# Side-chain replacements in a minibinder against a putative DNA binding protein

Target, a putative DNA binding protein: MLNLKEQLKKDQQFGFDFMANRESGKIKDWKDEIVTITNVDLMENVTDKMTGEVKDLIVFTIKEDDNHFYFGGNAITNMFRDFFEKYGKEAIQHLVQNEGLQVEVLGKISKTFKTEYITLEIK

Starting minibinder, 68 residues: EPVYSDSFLRALLGMVGDPEYGGFFLGSLVEILRENPDALRKVKENPNMRERYRRISKDYPELREIIP

Computed backbone of the complex, before any changes:
Amino acid sequence: MLNLKEQLKKDQQFGFDFMANRESGKIKDWKDEIVTITNVDLMENVTDKMTGEVKDLIVFTIKEDDNHFYFGGNAITNMFRDFFEKYGKEAIQHLVQNEGLQVEVLGKISKTFKTEYITLEIK
Amino acid sequence: EPVYSDSFLRALLGMVGDPEYGGFFLGSLVEILRENPDALRKVKENPNMRERYRRISKDYPELREIIP
């Protein structure tokens, strides 16, 4: 199991370039729009030092806004984790970087939490 | 003694700046800057990184302590 320090060393060579010149944005600002994902990576086992919460977070960019990168919530993170498990992480990353992945940004209401969450529908 | 690239430090600053998820990355940023003088120097001396740092440090006293 990679600890954070080992993951950071690995990522120094490859993993963070698409975030380096961008600021974080809010994917919900694109609700009801079709966008094209151009970079994607999964950050695993990220720990909030204040609360102790540990989670995986998907990060991605879209063609329509070169100035931002986006975190996904649980729905988007689970979707890409499933894609990575089924098809391979590098294969999915290569697809989005070379061809793009067209998605519609959808808002849905969580019955459990009674709040809106954002998911994606592949087009 | 790790070496942190400009790209990595810029990305980390951007992630800490996220209003929803920034807290997941704050501890890593603080640890790196306190323990790595070359990383601290890079953040202080690169105008883009310094401006990002200044903005996020408004919300985090520990960042203001490291670079006032």
């Amino acid at each position: 199991m990679l600890n954070l320090k080992e993951q950071l060393k690995k990522d120094q060579q490859f993993g963070f370039d698409f975030m380096a010149n961008r600021e974080s944005g809010k994917i919900k600002d694109w609700k009801d729009e079709i966008v094209t994902i151009t970079n994607v990576d999964l950050m695993e086992n990220v720990t909030d030092k204040m609360t102790g919460e540990v989670k995986d977070l998907i990060v991605f960019t879209i063609k329509e806004d070169d100035n931002h990168f986006y975190f996904g919530g649980n729905a988007i993170t689970n979707m890409f984790r499933d894609f990575f498990e089924k098809y391979g992480k590098e294969a999915i990353q290569h697809l989005v970087q070379n061809e793009g992945l067209q998605v519609e940004v959808l808002g849905k209401i969580s019955k459990t939490f009674k709040t809106e969450y954002i998911t994606l529908e592949i087009k | 003694e790790p070496v942190y690239s400009d790209s990595f430090l810029r990305a980390l600053l951007g992630m800490v700046g996220d209003p929803e998820y920034g807290g997941f990355f704050l501890g890593s940023l603080v640890e790196i800057l306190r323990e790595n003088p070359d990383a601290l120097r890079k953040v202080k001396e690169n105008p883009n990184m310094r401006e990002r740092y200044r903005r996020i440090s408004k919300d985090y006293p520990e960042l203001r302590e490291i670079i006032p």

The site combined a helix and loop of the target (Phe16 to Ser24) with a hydrophobic patch formed by its Met43, Val46, Leu57, Phe69 and Phe71. Binder helix 1 lay against the target helix, binder Tyr21, Phe24 and Phe25 covered much of the patch, and arginines from binder helix 4 reached the loop. All structures and changes in binding described here were computed rather than measured.

## p.Arg10Lys + p.Glu31Asp

Binder Arg10, in helix 1, lay against target Ala20 and hydrogen-bonded to its backbone and to target Asn21. Binder Glu31, in helix 2, had no stable partner. The replacements left the predicted hold on the target tighter, and this became the working design.

Lys10 kept only the packing, while Asp31 formed a salt bridge with target Lys49 and binder Arg52 gained one with target Glu23. The new charge pairs may have outweighed the lost hydrogen bonds.

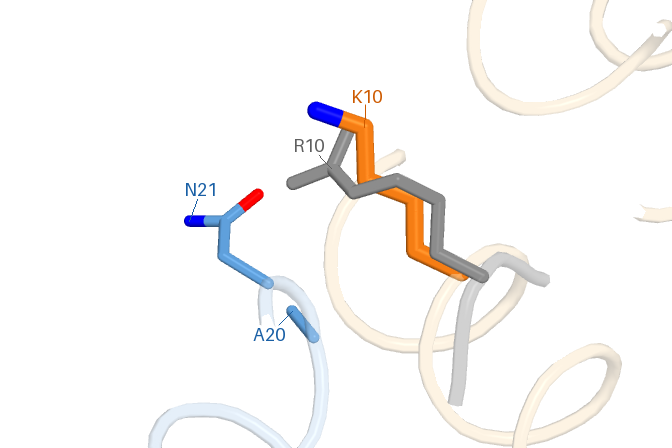
p.Arg10Lys beside target Ala20 and Asn21, with the old side chain gray, the new one orange and target residues blue. Throughout, dashed lines are the polar contacts of just the one model drawn; only those that persist from model to model count as bonds in the text.

## p.Ser28Arg

Binder Ser28, in helix 2, rested against target Leu4. For this variant, predicted binding persisted about unchanged, and the working design was retained. Arg28 found no lasting partner, and binder Pro2, Tyr4 and Phe8 lost contacts with target Lys9 or Leu8, suggesting that these contributed little.

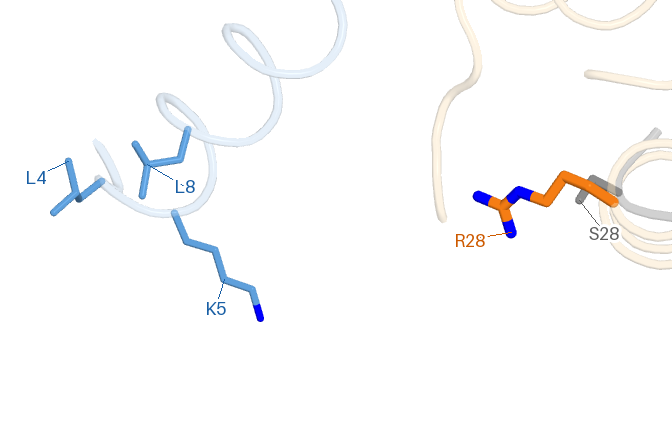
p.Ser28Arg beside target Leu4, Lys5 and Leu8.

## p.Pro2Ile + p.Ser28Ile

Binder Pro2, in the N-terminal loop, touched target Lys9, and binder Ser28 touched target Leu4. The variant's modelled engagement faded sharply, and it was dropped. It could not be placed reliably on the target, so contacts offered no explanation.

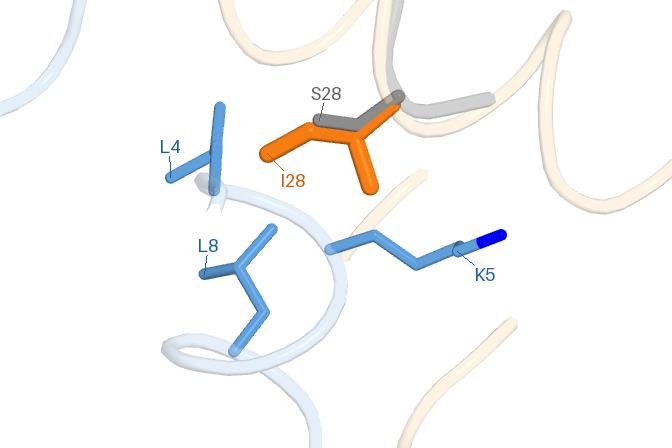
p.Ser28Ile overlaid on the earlier design's pose, with target Leu4, Lys5 and Leu8.

## p.Phe8Leu + p.Asp18Glu + p.Gly27Ser + p.Arg52Lys

In the binder, Phe8 contacted target Leu8 and Phe16, Asp18 met target Ser24 and Phe71, and Gly27 grazed target Lys49. Binder Arg52 bonded to target Glu23 and the backbone of target Ala20 and Arg22. The replacements left the predicted hold far looser and were discarded. No dependable complex emerged, and no single replacement could be blamed.

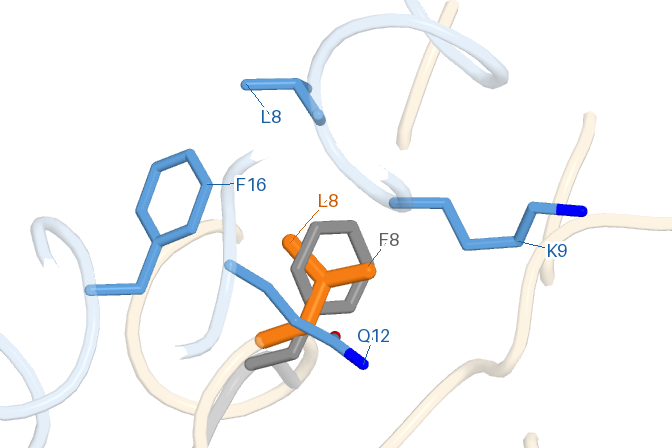
p.Phe8Leu overlaid on the earlier design's pose, with target Leu8, Lys9, Gln12 and Phe16.

## p.Ala11Ser

Binder Ala11, in helix 1, sat against target Phe16 and Met19. For this variant, binding was predicted to improve, and it became the working design.

Ser11 hydrogen-bonded to the backbone of target Phe16 and Ala20, so a small hydroxyl probably suited this closely packed spot. Binder Phe24 also reached target Leu57, while binder Pro2, Tyr4, Phe8 and Ser28 no longer made persistent contacts.

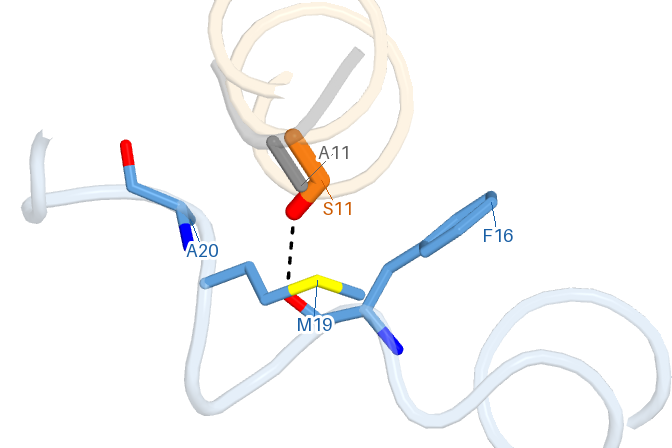
p.Ala11Ser beside target Phe16, Met19 and Ala20.

## p.Phe8Gln + p.Asp18Asn + p.Glu20Gln + p.Tyr21Phe

In the binder loop after helix 1, Asp18 hydrogen-bonded to target Ser24 and Tyr21 leaned on target Leu57 and Phe71. Binder Phe8 and Glu20 lacked stable partners. Computed engagement fell steeply, and the variant was set aside. Its position was uncertain, leaving open whether the lost charges, hydroxyl or aromatic ring mattered most.

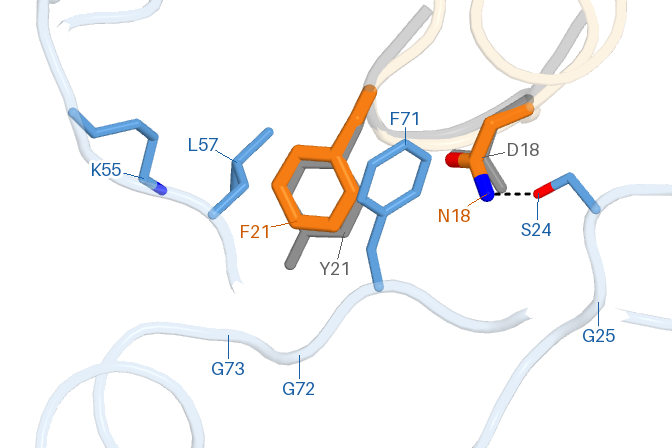
p.Tyr21Phe + p.Asp18Asn with target Ser24, Leu57 and Phe71.

## p.Tyr4Leu + p.Phe8Tyr

Neither binder Tyr4, in the N-terminal loop, nor Phe8, in helix 1, consistently touched the target. The pair left the expected hold much looser and was not kept.

Tyr8 met target Asp11 and Phe16, Leu4 stayed unengaged, and binder Phe24 lost target Leu57. These small shifts did not readily explain so large a decline.

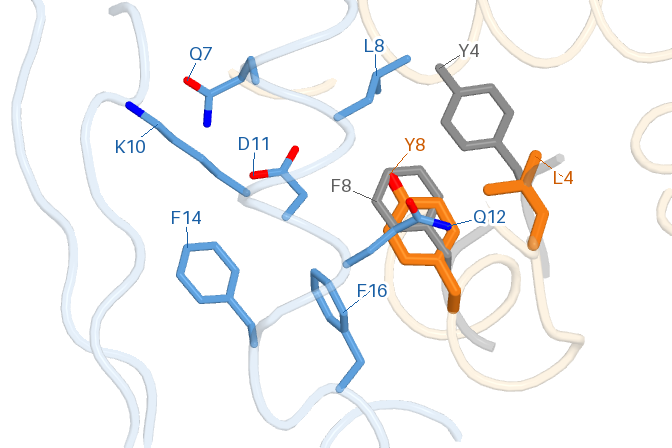
p.Phe8Tyr + p.Tyr4Leu with target Leu8, Asp11, Gln12 and Phe16.

## p.Met15Leu + p.Asp18His + p.Gly23Asn + p.Phe24Tyr

Binder Met15 nestled among target Phe16, Met19, Met43, Phe69 and Phe71, and binder Asp18 bonded to target Ser24. In binder helix 2, Gly23 skimmed target Thr47 to Lys49, and Phe24 spanned target strand residues including Val46 and Lys55. Predicted binding deteriorated greatly, and the variant was rejected. Without a credible arrangement, the effects of the replacements could not be traced.

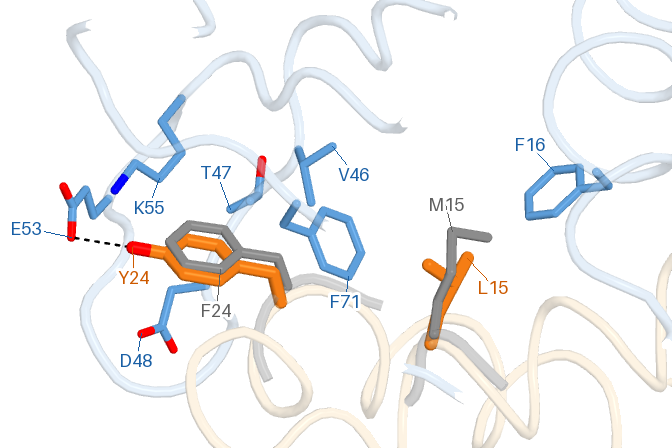
p.Phe24Tyr + p.Met15Leu with target Phe16, Val46, Lys55 and Phe71.

## p.Pro2Ile

Binder Pro2 had no regular target contact at this stage. The variant's predicted engagement faded, so proline stayed. Ile2 was equally unengaged, leaving contacts uninformative, although proline may have usefully stiffened the N-terminal loop.

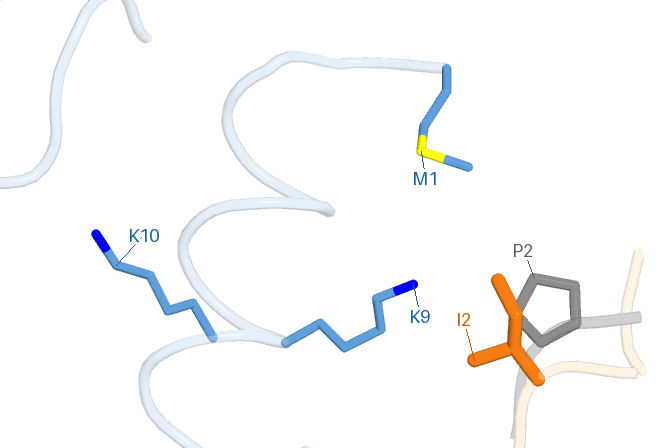
p.Pro2Ile with target Met1, Lys9 and Lys10.

## p.Ser28Arg on the Ser11 background

Binder Ser28 had by now parted from target Leu4. Arginine left the modelled hold looser and was not adopted. It only brushed target Phe16, which did not explain the loss. The same replacement had earlier been about neutral, so its effect apparently depended on the background.

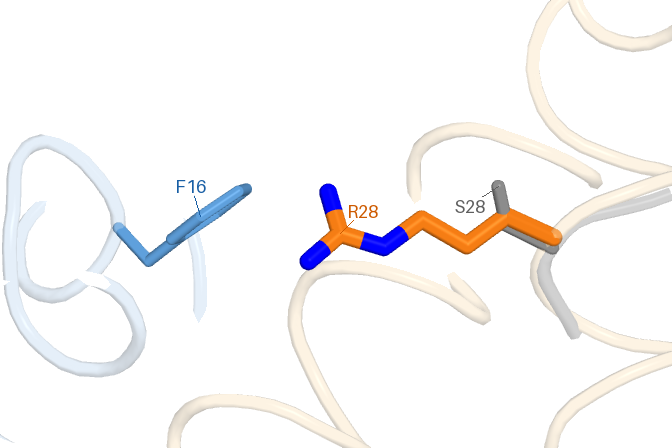
p.Ser28Arg beside target Phe16.

## p.Ser7Thr

Binder Ser7, in helix 1, hydrogen-bonded to target Asp17. For this variant, binding was predicted to deteriorate, and serine was retained. Thr7 still touched that aspartate but lost the bond, perhaps because its branched side chain oriented the hydroxyl differently.

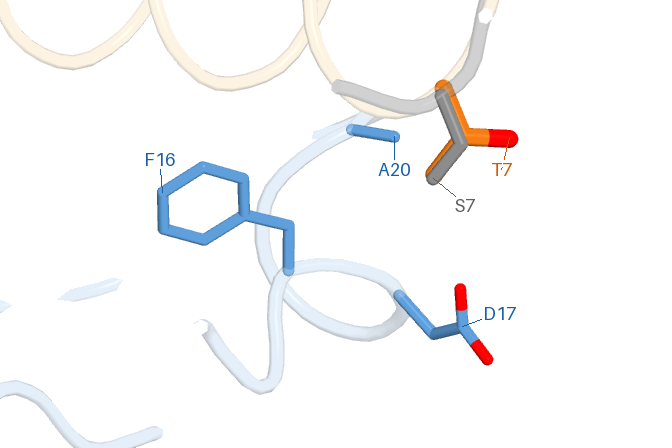
p.Ser7Thr beside target Phe16, Asp17 and Ala20.

## p.Phe8Val + p.Ser11Met

Binder Phe8 had no persistent partner, whereas Ser11 bonded to the backbone of target Phe16 and Ala20. Expected engagement faded severely, and the pair was dropped. No reliable pose was found. Methionine lacks the hydroxyl and may have crowded the target helix, though valine could also have contributed.

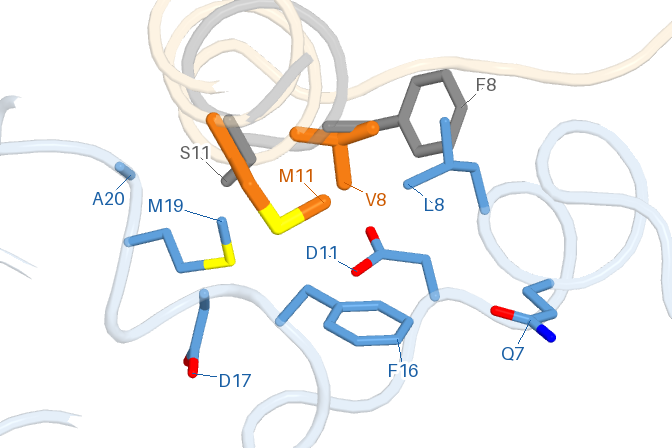
p.Ser11Met + p.Phe8Val with target Leu8, Phe16, Met19 and Ala20.

## p.Ser11Thr + p.Gly14Ala + p.Gly17Ala + p.Gly23Asp

Binder Ser11 bonded to the target backbone. Further along helix 1, Gly14 grazed target Ser24 and Phe69, and Gly17 grazed target Ser24. Binder Gly23 skirted target Thr47 to Lys49. The replacements left the predicted hold far looser and were discarded.

Thr11 touched target Met19 without the backbone bonds, Ala14 met target Phe69, Ala17 had no partner, and Asp23 only brushed target Lys49. Binder Met15, Phe24 and Arg52 lost their links to target Phe69, Leu57 and Ala20, respectively. The missing hydrogen bonds were a plausible but unisolated cause.

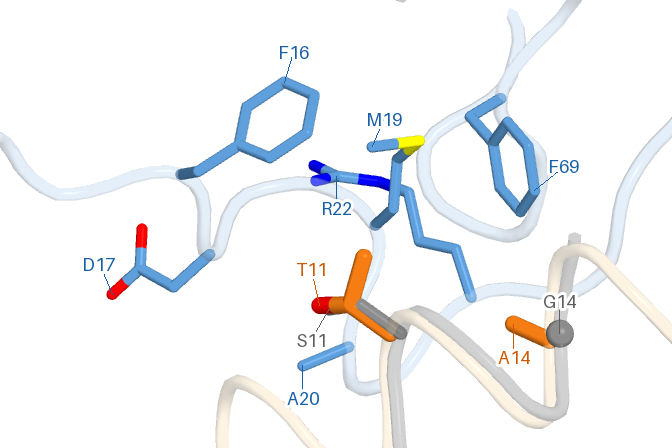
p.Ser11Thr + p.Gly14Ala with target Phe16, Met19, Ala20 and Phe69.

## p.Phe8Leu + p.Ser11Asn + p.Glu20Leu + p.Arg55Leu

Binder Ser11 bonded to the target helix and binder Arg55 paired with target Glu23, while binder Phe8 and Glu20 were unengaged. Computed binding deteriorated sharply, and the working design stood. The complex was too uncertain to interpret, although leucine at position 55 could not have kept the salt bridge.

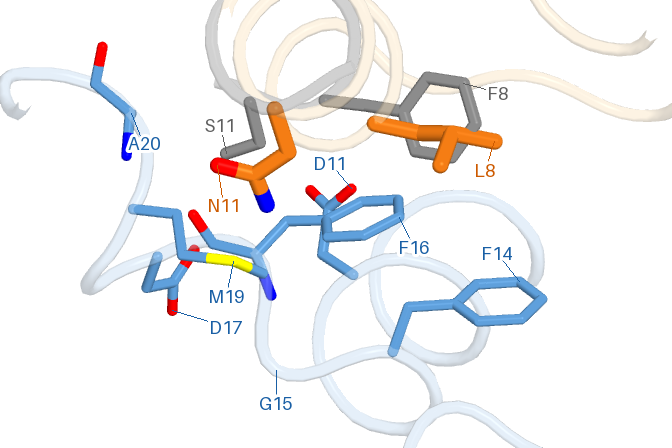
p.Ser11Asn + p.Phe8Leu overlaid on the earlier design's pose, with target Phe16, Asp17, Met19 and Ala20.

## p.Asp18His

Binder Asp18 hydrogen-bonded to target Ser24 and lay against target Phe71. The variant's predicted engagement fell steeply, and aspartate was kept. This replacement alone left the binder without a trustworthy placement, suggesting that a bulkier, largely neutral ring could not substitute for the compact carboxylate.

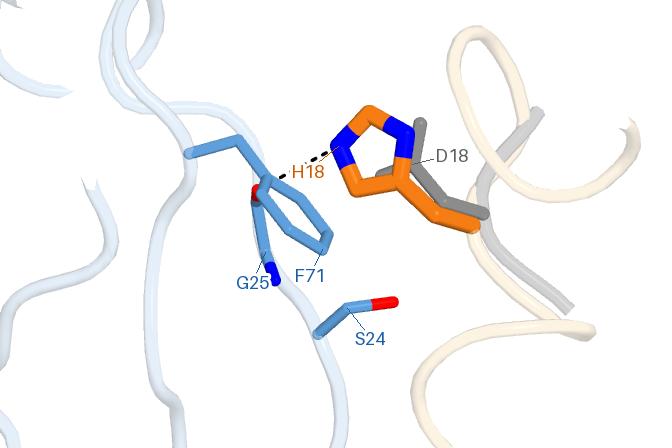
p.Asp18His with target Ser24, Gly25 and Phe71.

## p.Gly14Ala + p.Met15Ala + p.Gly23Pro + p.Arg64Lys

Binder Gly14 and Gly23 made only glancing contacts, Met15 bridged the target helix and hydrophobic patch, and Arg64, in binder helix 5, had no stable partner. The replacements left the predicted hold tighter, and all were carried forward.

Ala14 settled against target Phe69, while Ala15 only grazed target Met19, Phe69 and Phe71. Pro23 skimmed target Thr47 and Asp48, Lys64 remained unengaged, and binder Phe24 lost target Leu57. Contacts alone did not explain the gain. Replacing flexible glycines may have steadied the binder, but no replacement was tested separately.

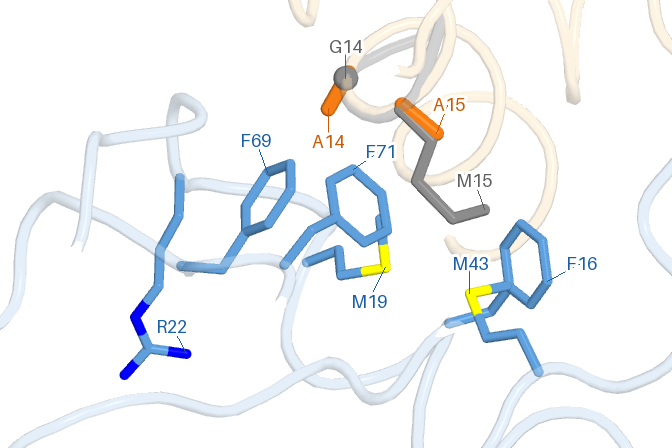
p.Met15Ala + p.Gly14Ala with target Phe16, Met19, Phe69 and Phe71.

## The resulting design and the target's preferences

The best design carried p.Arg10Lys + p.Ala11Ser + p.Gly14Ala + p.Met15Ala + p.Gly23Pro + p.Glu31Asp + p.Arg64Lys. Its predicted binding was far better than that of the starting design, and its interface was modelled with confidence.

Final sequence: EPVYSDSFLKSLLAAVGDPEYGPFFLGSLVDILRENPDALRKVKENPNMRERYRRISKDYPELKEIIP

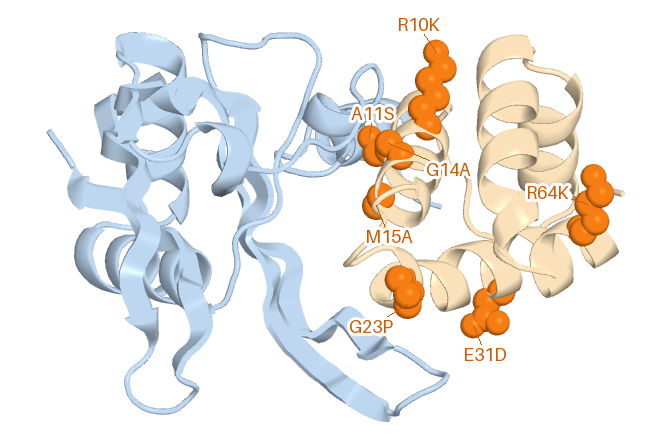
The whole final complex, with the target pale blue, the binder pale orange and side chains that differ from the start as orange spheres.

The predictions favored small side chains along binder helix 1: Ser7 bonding to target Asp17, Ser11 to the target backbone and, as part of a combined change, alanines at 14 and 15. Binder Phe8 and Leu12 lay against target Phe16. Binder Asp18 was favored beside target Ser24, and the aromatic binder residues Tyr21, Phe24 and Phe25 covered the hydrophobic patch, though none of those rings was varied alone. Complementary charges completed the interface, with binder Asp31 facing target Lys49 and binder Arg52 and Arg55 facing target Glu23.

The predictions disfavored histidine at binder position 18 strongly, and also threonine at 7, isoleucine at 2 and, once Ser11 was present, arginine at 28. Every design that replaced binder Phe8 or enlarged Ser11 was predicted to bind far worse, although each carried other replacements too.